# Designing a minibinder against a Bacillus DUF7507 protein

The target is a DUF7507 domain-containing protein from Bacillus, and its sequence here may represent a single domain. The binder is an 80-residue miniprotein. All structures and binding effects below are computed and would need confirming by experiment.

Target sequence: ANSNSVTSTIRLANLQATKSVDKTFAEVGDVLTYTFALTNNGNVTANNVLLFDSIANGTSFVSNSVIVNGVTQPGATPASINIGSINANTTITASFQVVITSIPNPNPISNSASISYNFIVDPNAPPISKNTTSTTAFTQVNDANVISAKTVDRAFATVGDILTYT

Starting binder: SMVEATITVKLKKIPKDLLEKIEKFLRNIKKILEKHNEVEYLTWEKISDSKYEIKLESFPVIVKQIYSTVEGMVEHDLRK

Backbone model:
């Protein structure tokens, strides 16, 4: 039979958040979709999860575009998106859209979201509050003037990349 | 965890104005990523008139975004 010893484990919720965008190079007038993946890598449920995202200068929020866990959230804005609870070892997805209304300054558009939440370790004590920040998403908005470039030196072109992992 | 990556732009001849736009983007994003501790290094170098390299160590999501941005800039320039 296996040993019955039990090692005490610190009880916590721990959210990791990524922010991604569907277009990393875009034009004024384009719609950007931001997607957030919120993963609880802890062993306790994260409660009262709120996502705050200050949208960038040069963009406007698209009304009624907030989706949390596949469900549209009418009237919600990135000023405070109610995610709810995230169980241990699960991921919740949220998204919303903005439209690019002008050339941003600074360019690229970039930012991360702030996430607040709490969790209970001792049911007879107040919940523990925690904050985290998502990864950064960025979009370079084309700011070229209308001046046409000659293209004779591009009679042949190849775009490629080499990713090296060490 | 972070990964090391090399992004290569290879064209018959890289236009000077395209190169300037790429470098401006790289300078701006480097400042942002360093402020947020999302990059160990981000460097770039003209290898020849036809080849340009960008090297970085960062999270995979950041590497993908830099690659996609540079790719978009090149593709847009080719359509002009």
């Amino acid at each position: 039979a296996n040993s019955n010893s039990v090692t005490s484990t610190i009880r916590l919720a721990n959210l990791q958040a990524t922010k991604s965008v569907d277009k990393t190079f875009a034009e004024v007038g384009d719609v950007l979709t931001y997607t957030f993946a919120l993963t609880n890598n802890g062993n306790v449920t994260a409660n009262n999860v709120l996502l705050f995202d200050s949208i960038a200068n040069g963009t406007s929020f698209v009304s009624n575009s907030v989706i949390v866990n596949g469900v549209t959230q009418p009237g919600a804005t990135p000023a405070s998106i109610n995610i709810g609870s995230i169980n241990a070892n699960t991921t919740i997805t949220a998204s919303f859209q903005v439209v690019i209304t002008s050339i941003p300054n600074p360019n690229p558009i970039s930012n991360s979201a702030s996430i607040s939440y709490n969790f209970i370790v001792d049911p007879n004590a107040p919940p523990i509050s925690k904050n985290t920040t998502s990864t950064t998403a960025f979009t370079q908005v084309n700011d070229a003037n209308v001046i046409s470039a000659k293209t004779v030196d591009r009679a042949f072109a190849t775009v490629g990349d080499i990713l090296t992992y060490t | 965890s972070m990964v090391e990556a090399t992004i290569t732009v290879k064209l018959k001849k890289i236009p000077k104005d395209l190169l300037e736009k790429i470098e401006k983007f790289l300078r701006n994003i480097k400042k942002i990523l360093e402020k947020h501790n999302e990059v160990e290094y981000l460097t770039w170098e003209k290898i020849s008139d036809s080849k340009y390299e960008i090297k970085l160590e960062s999270f995979p999501v950041i590497v993908k975004q830099i690659y996609s941005t540079v790719e978009g800039m090149v593709e847009h320039d080719l359509r002009k």

The site combines strands and loops. In the starting model, binder helices 1 and 2 meet around target F138, with target P108, T136 and Q140 nearby, and helix 2 continues past target T24, F25 and N142. The binder also touches the target's C-terminal stretch. Both chains have an F25, so watch which is meant.

Each trial mutates the best binder so far, called the working design, and is compared with it.

## Trial 1: L11V and T69N

With L11V in a loop and T69N in helix 2, the binder ranks far worse. Originally, L11 rests on target A157, while T69 hydrogen bonds to target T24 and packs against target T24 and Q140. The variant cannot be placed reliably, so its contacts are unknown and neither mutation can be singled out.

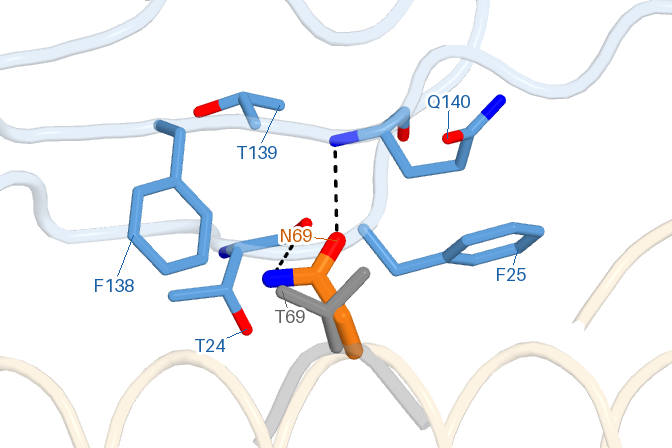
T69N near target T24, F138 and Q140, with the old side chain gray, the new one orange and target residues blue. These views use one predicted model apiece and draw its polar contacts as dashes; the text counts only contacts that most of the models share.

## Trial 2: K80R

K80R, at the binder's C-terminus, is predicted to strengthen binding and enters the working design. The lysine only grazes target T151, and the arginine finds no lasting partner. Elsewhere, binder T8 gains a backbone hydrogen bond with target G160, and binder Y67 and E71 settle against target V159. Any benefit appears indirect.

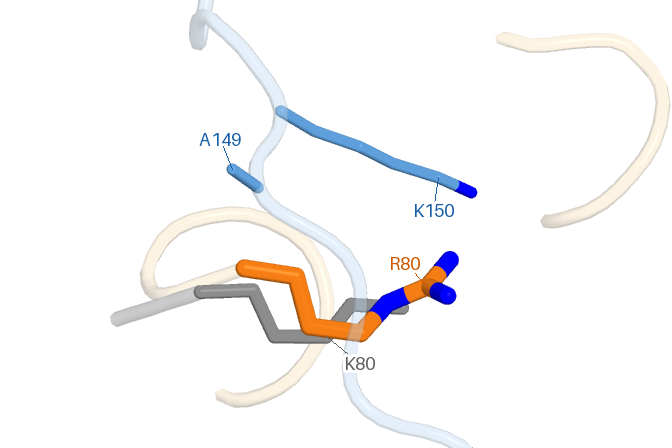
K80R with target A149 and K150.

## Trial 3: N28Y

The ranking is essentially unchanged by N28Y in helix 1, so N28 stays. The tyrosine trades a hydrogen bond to the backbone of target N107 for packing on target P106 and P108. Aromatic rings suit proline surfaces, but lost packing by binder F25, I32 and I62 may cancel that advantage.

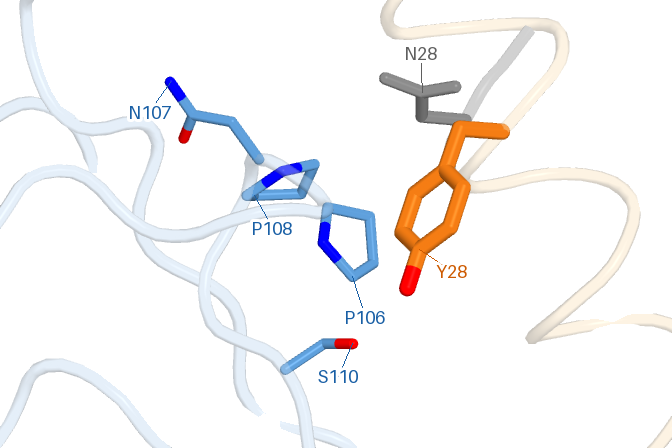
N28Y beside target P106, N107 and P108.

## Trial 4: T8Y and V9N

Together, T8Y and V9N in strand 1 are predicted to weaken binding. The pose shifts: position 8 pairs its backbone with target A157 instead of G160 and packs along target A157 to V159, while binder N9 meets target F156. Binder K10 loses its backbone bond to target T158. The strand seems to slide into a less favorable pairing.

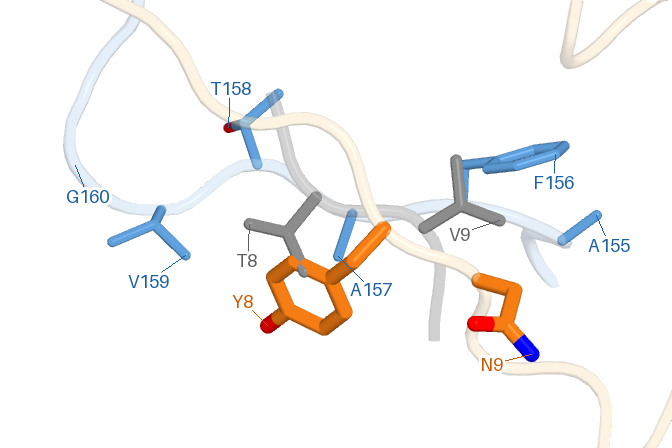
T8Y and V9N along target A155 to G160.

## Trial 5: I66V

Shortening a helix 2 side chain with I66V leaves predicted binding about the same. Valine still packs on target F138, and binder S68 gains a hydrogen bond to target T24. Either branched hydrophobic residue seems adequate, and the working design keeps isoleucine.

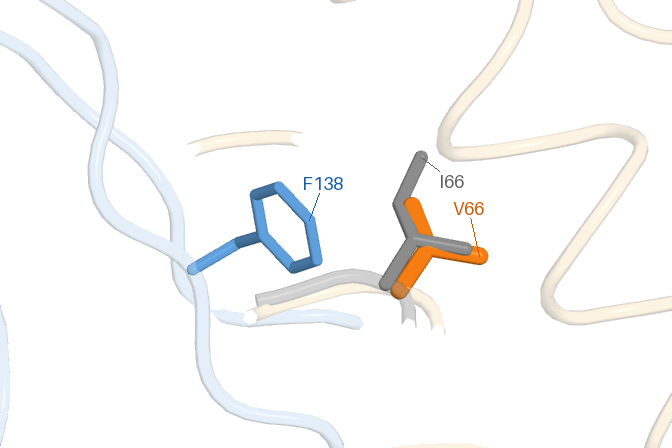
I66V next to target F138.

## Trial 6: D77S

D77S, late in helix 2, ranks worse. The aspartate forms a salt bridge with target R154, which a short, neutral serine cannot replace. Binder E71 and L78 also lose their packing on target V159 and A157, suggesting that the charge pair helps hold this stretch in place.

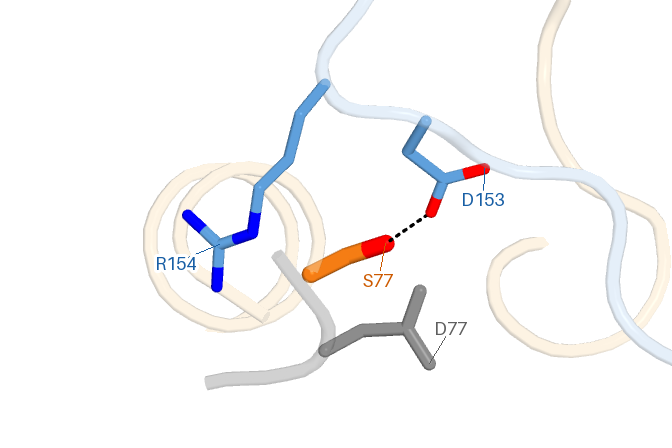
D77S with target D153 and R154.

## Trial 7: E38H and T69M

Combining E38H in a loop with T69M in helix 2 is predicted to weaken binding greatly. Binder E38 normally packs on target T135 and T136 and hydrogen bonds to the latter's side chain and backbone. Methionine, meanwhile, lacks the hydroxyl that binder T69 offers target T24. No dependable pose emerges, so either mutation or both could be responsible.

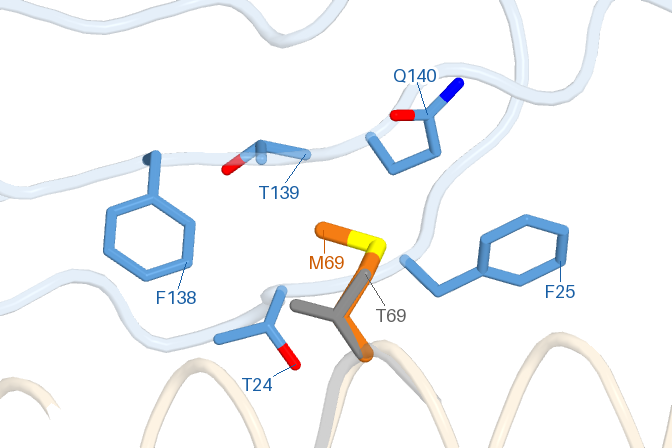
T69M, with the variant laid onto the earlier pose, near target T24, F138 and Q140.

## Trial 8: I7V and E38N

The design ranks worse with I7V in strand 1 and E38N in the loop. Asparagine keeps both hydrogen bonds to target T136 but loses the longer glutamate's packing. Position 7 makes only glancing contacts either way, although binder T8 and K10 lose their backbone bonds to the target. Both losses could contribute.

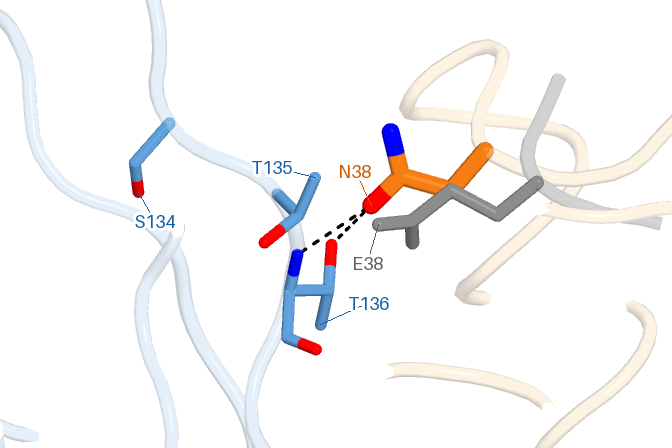
E38N beside target S134, T135 and T136.

## Trial 9: T69S

On its own, T69S is predicted to weaken binding sharply. Serine retains the hydrogen bond to the backbone of target T24, but the bond from the binder's own backbone to that residue disappears, as does packing on target Q140. Threonine's methyl group probably both fills space and orients the hydroxyl. That would also fit the two earlier variants lacking T69, though each carried a second mutation.

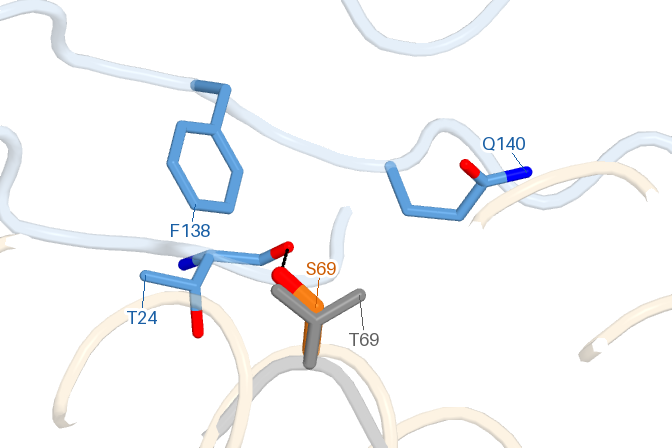
T69S among target T24, F138 and Q140.

## Trial 10: F25H

F25H in binder helix 1 ranks far worse. The phenylalanine packs on target P108, F138 and Q140. Histidine keeps the first two contacts and hydrogen bonds to Q140 instead, while some distant contacts fall away. A new hydrogen bond apparently cannot compensate for a smaller, more polar ring on this largely hydrophobic patch.

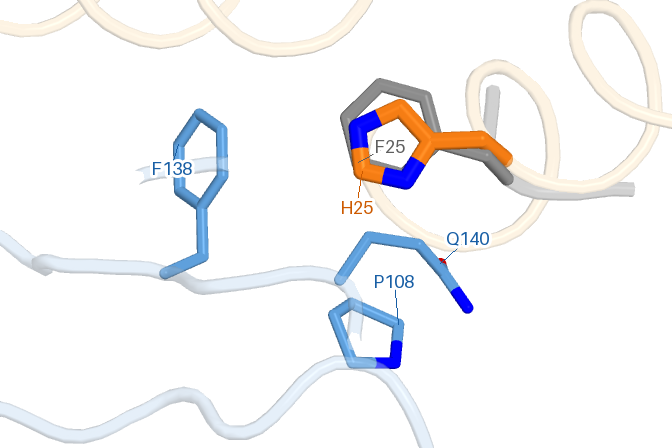
Binder F25H against target P108, F138 and Q140.

## Trial 11: N28A and R80F

Little changes in the ranking with N28A in helix 1 and R80F at the C-terminus, and neither is kept. Alanine gives up the hydrogen bond to target N107, phenylalanine merely brushes target K150, and binder L78 gains a backbone bond to target R154. As with N28Y, the bond to N107 looks dispensable.

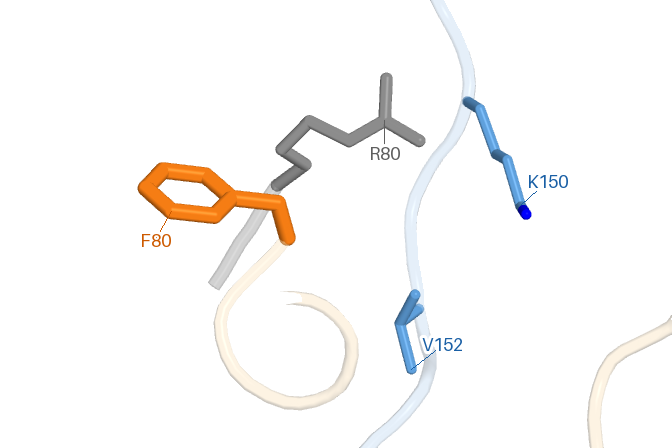
R80F with target K150 and V152.

## Trial 12: Y67K

Y67K in helix 2 ranks better and is carried forward. The tyrosine hydrogen bonds to the backbone of target V159 and packs on target V159 and I162, whereas lysine lies against target D161 and L163. A positive charge may suit the nearby aspartate, although no salt bridge appears.

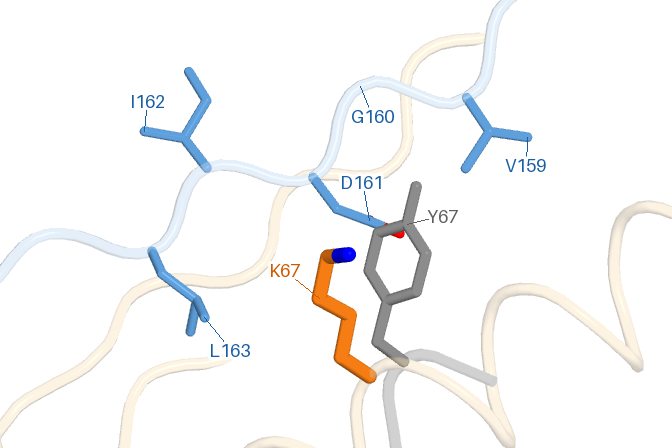
Y67K alongside target V159 to L163.

## Trial 13: K12E and V63N

The pairing of K12E in a loop with V63N in helix 2 is predicted to strengthen binding, and both join the working design. Binder K12 had packed on target F156, and binder V63 had skimmed target L163. Neither replacement holds a contact, and binder V74 leaves target V159. The contacts do not explain the gain.

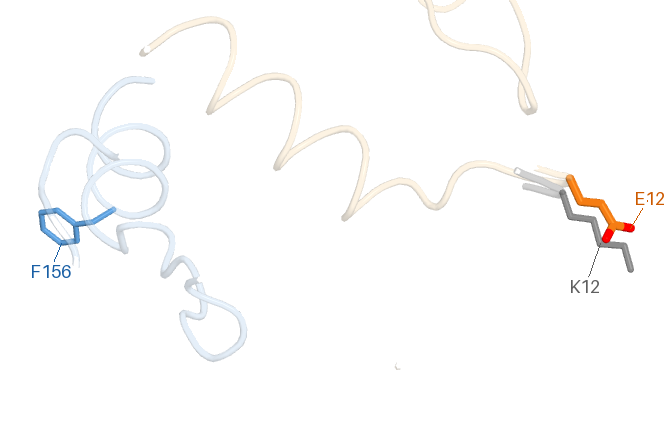
K12E near target F156.

## Trial 14: H76L

H76L in helix 2 is predicted to weaken binding. Leucine still packs on target F25 but loses histidine's packing and hydrogen bond with target N142. Despite new packing by binder K67 and M73, this spot seems to prefer a side chain that serves both an aromatic and a polar neighbor.

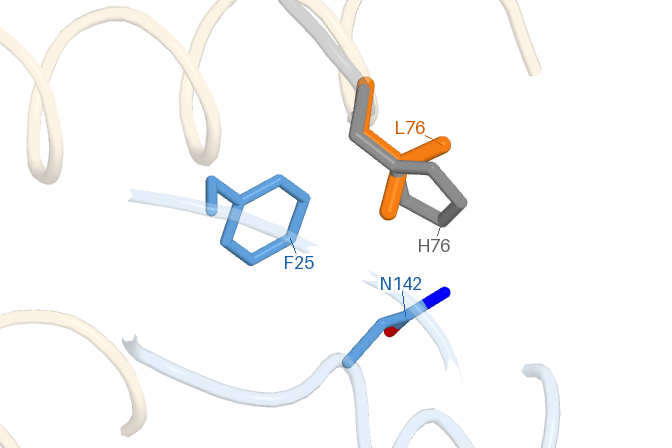
H76L with target F25 and N142, the old binder laid onto the new pose.

## Trial 15: N37G and K67Y

Introducing N37G in a loop while restoring tyrosine with K67Y ranks worse. Neither position holds a steady target contact in these models, before or after, so contacts offer no explanation. The result agrees with the earlier preference for lysine, but glycine could also loosen the loop beside binder E38.

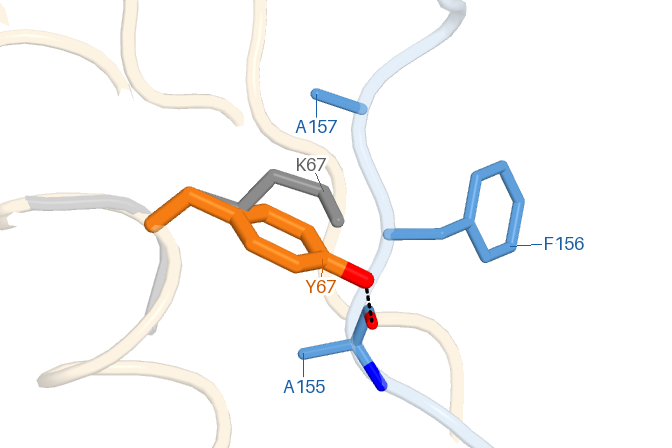
K67Y with target A155, F156 and A157, the old binder laid onto the new pose.

## Trial 16: M73W

With M73W in helix 2, the design ranks far worse. Methionine packs on target F25, and tryptophan extends this to target Q140, N142 and A144, while binder E38 loses its packing on target T135. The bulky, rigid ring may disturb how the helix sits, even though it touches more of the target.

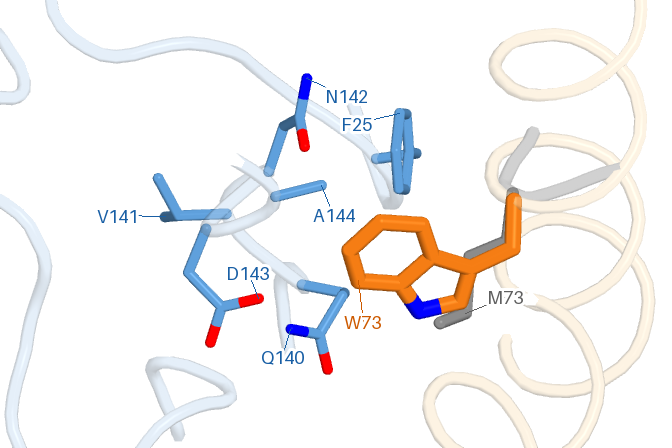
M73W near target F25, Q140, N142 and A144, the old binder laid onto the new pose.

## Trial 17: F25L

F25L in binder helix 1 is predicted to weaken binding substantially. Leucine still meets target P108 and Q140 but no longer reaches target F138, and the pose shifts. Taken with F25H, this suggests that the position needs a ring that is both large and nonpolar.

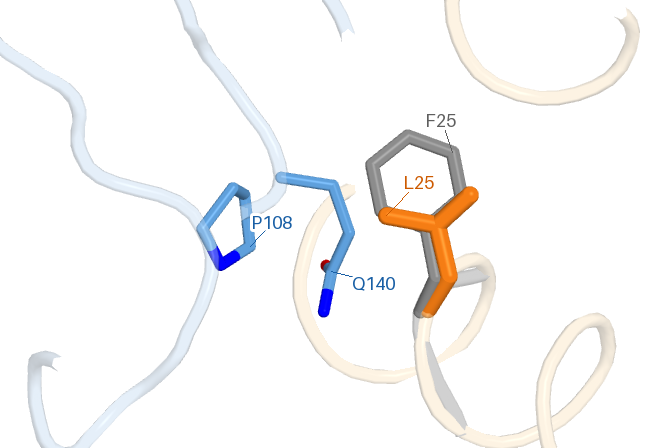
Binder F25L with target P108 and Q140, the old binder laid onto the new pose.

## The overall best design

The best design comes from trial 13 and carries K12E, V63N, Y67K and K80R. It ranks far better than the start, and its interface is modelled with confidence. None of the four mutated residues holds a steady target contact in the final model, so their predicted benefit may be indirect.

Final binder: SMVEATITVKLEKIPKDLLEKIEKFLRNIKKILEKHNEVEYLTWEKISDSKYEIKLESFPVINKQIKSTVEGMVEHDLRR

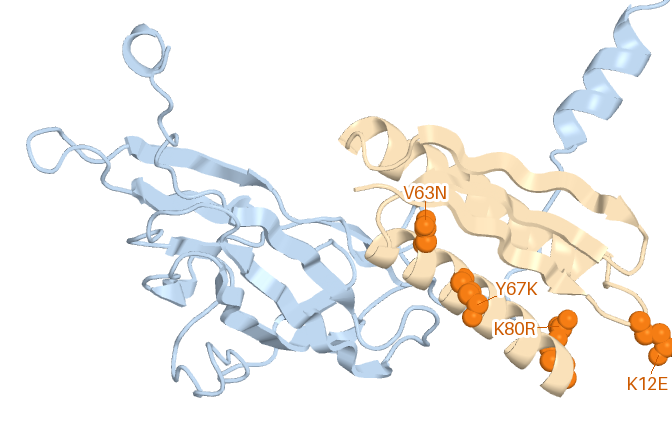
The whole final complex, with the target pale blue, the binder pale orange and side chains that differ from the start as orange spheres.

## What this target wants from a binder

The predictions favor a hydrophobic cluster around target F138, built from binder F25, I29, I62 and I66, with Q65 hydrogen bonding to the adjacent target backbone. Binder position 25 does best with phenylalanine, while 66 accepts isoleucine or valine.

Around that cluster, they favor threonine at binder position 69 for target T24 and Q140, flexible methionine at 73 for target F25, and histidine at 76 for target F25 and N142. Glutamate at binder position 38 suits target T135 and T136, though it is never mutated alone. Aspartate is preferred to serine at binder position 77, and 28 is tolerant.

The models argue against shrinking binder F25 or T69, placing tryptophan at 73, or removing the hydrogen bonding group at 76. Extra contacts do not by themselves improve predicted binding to this target.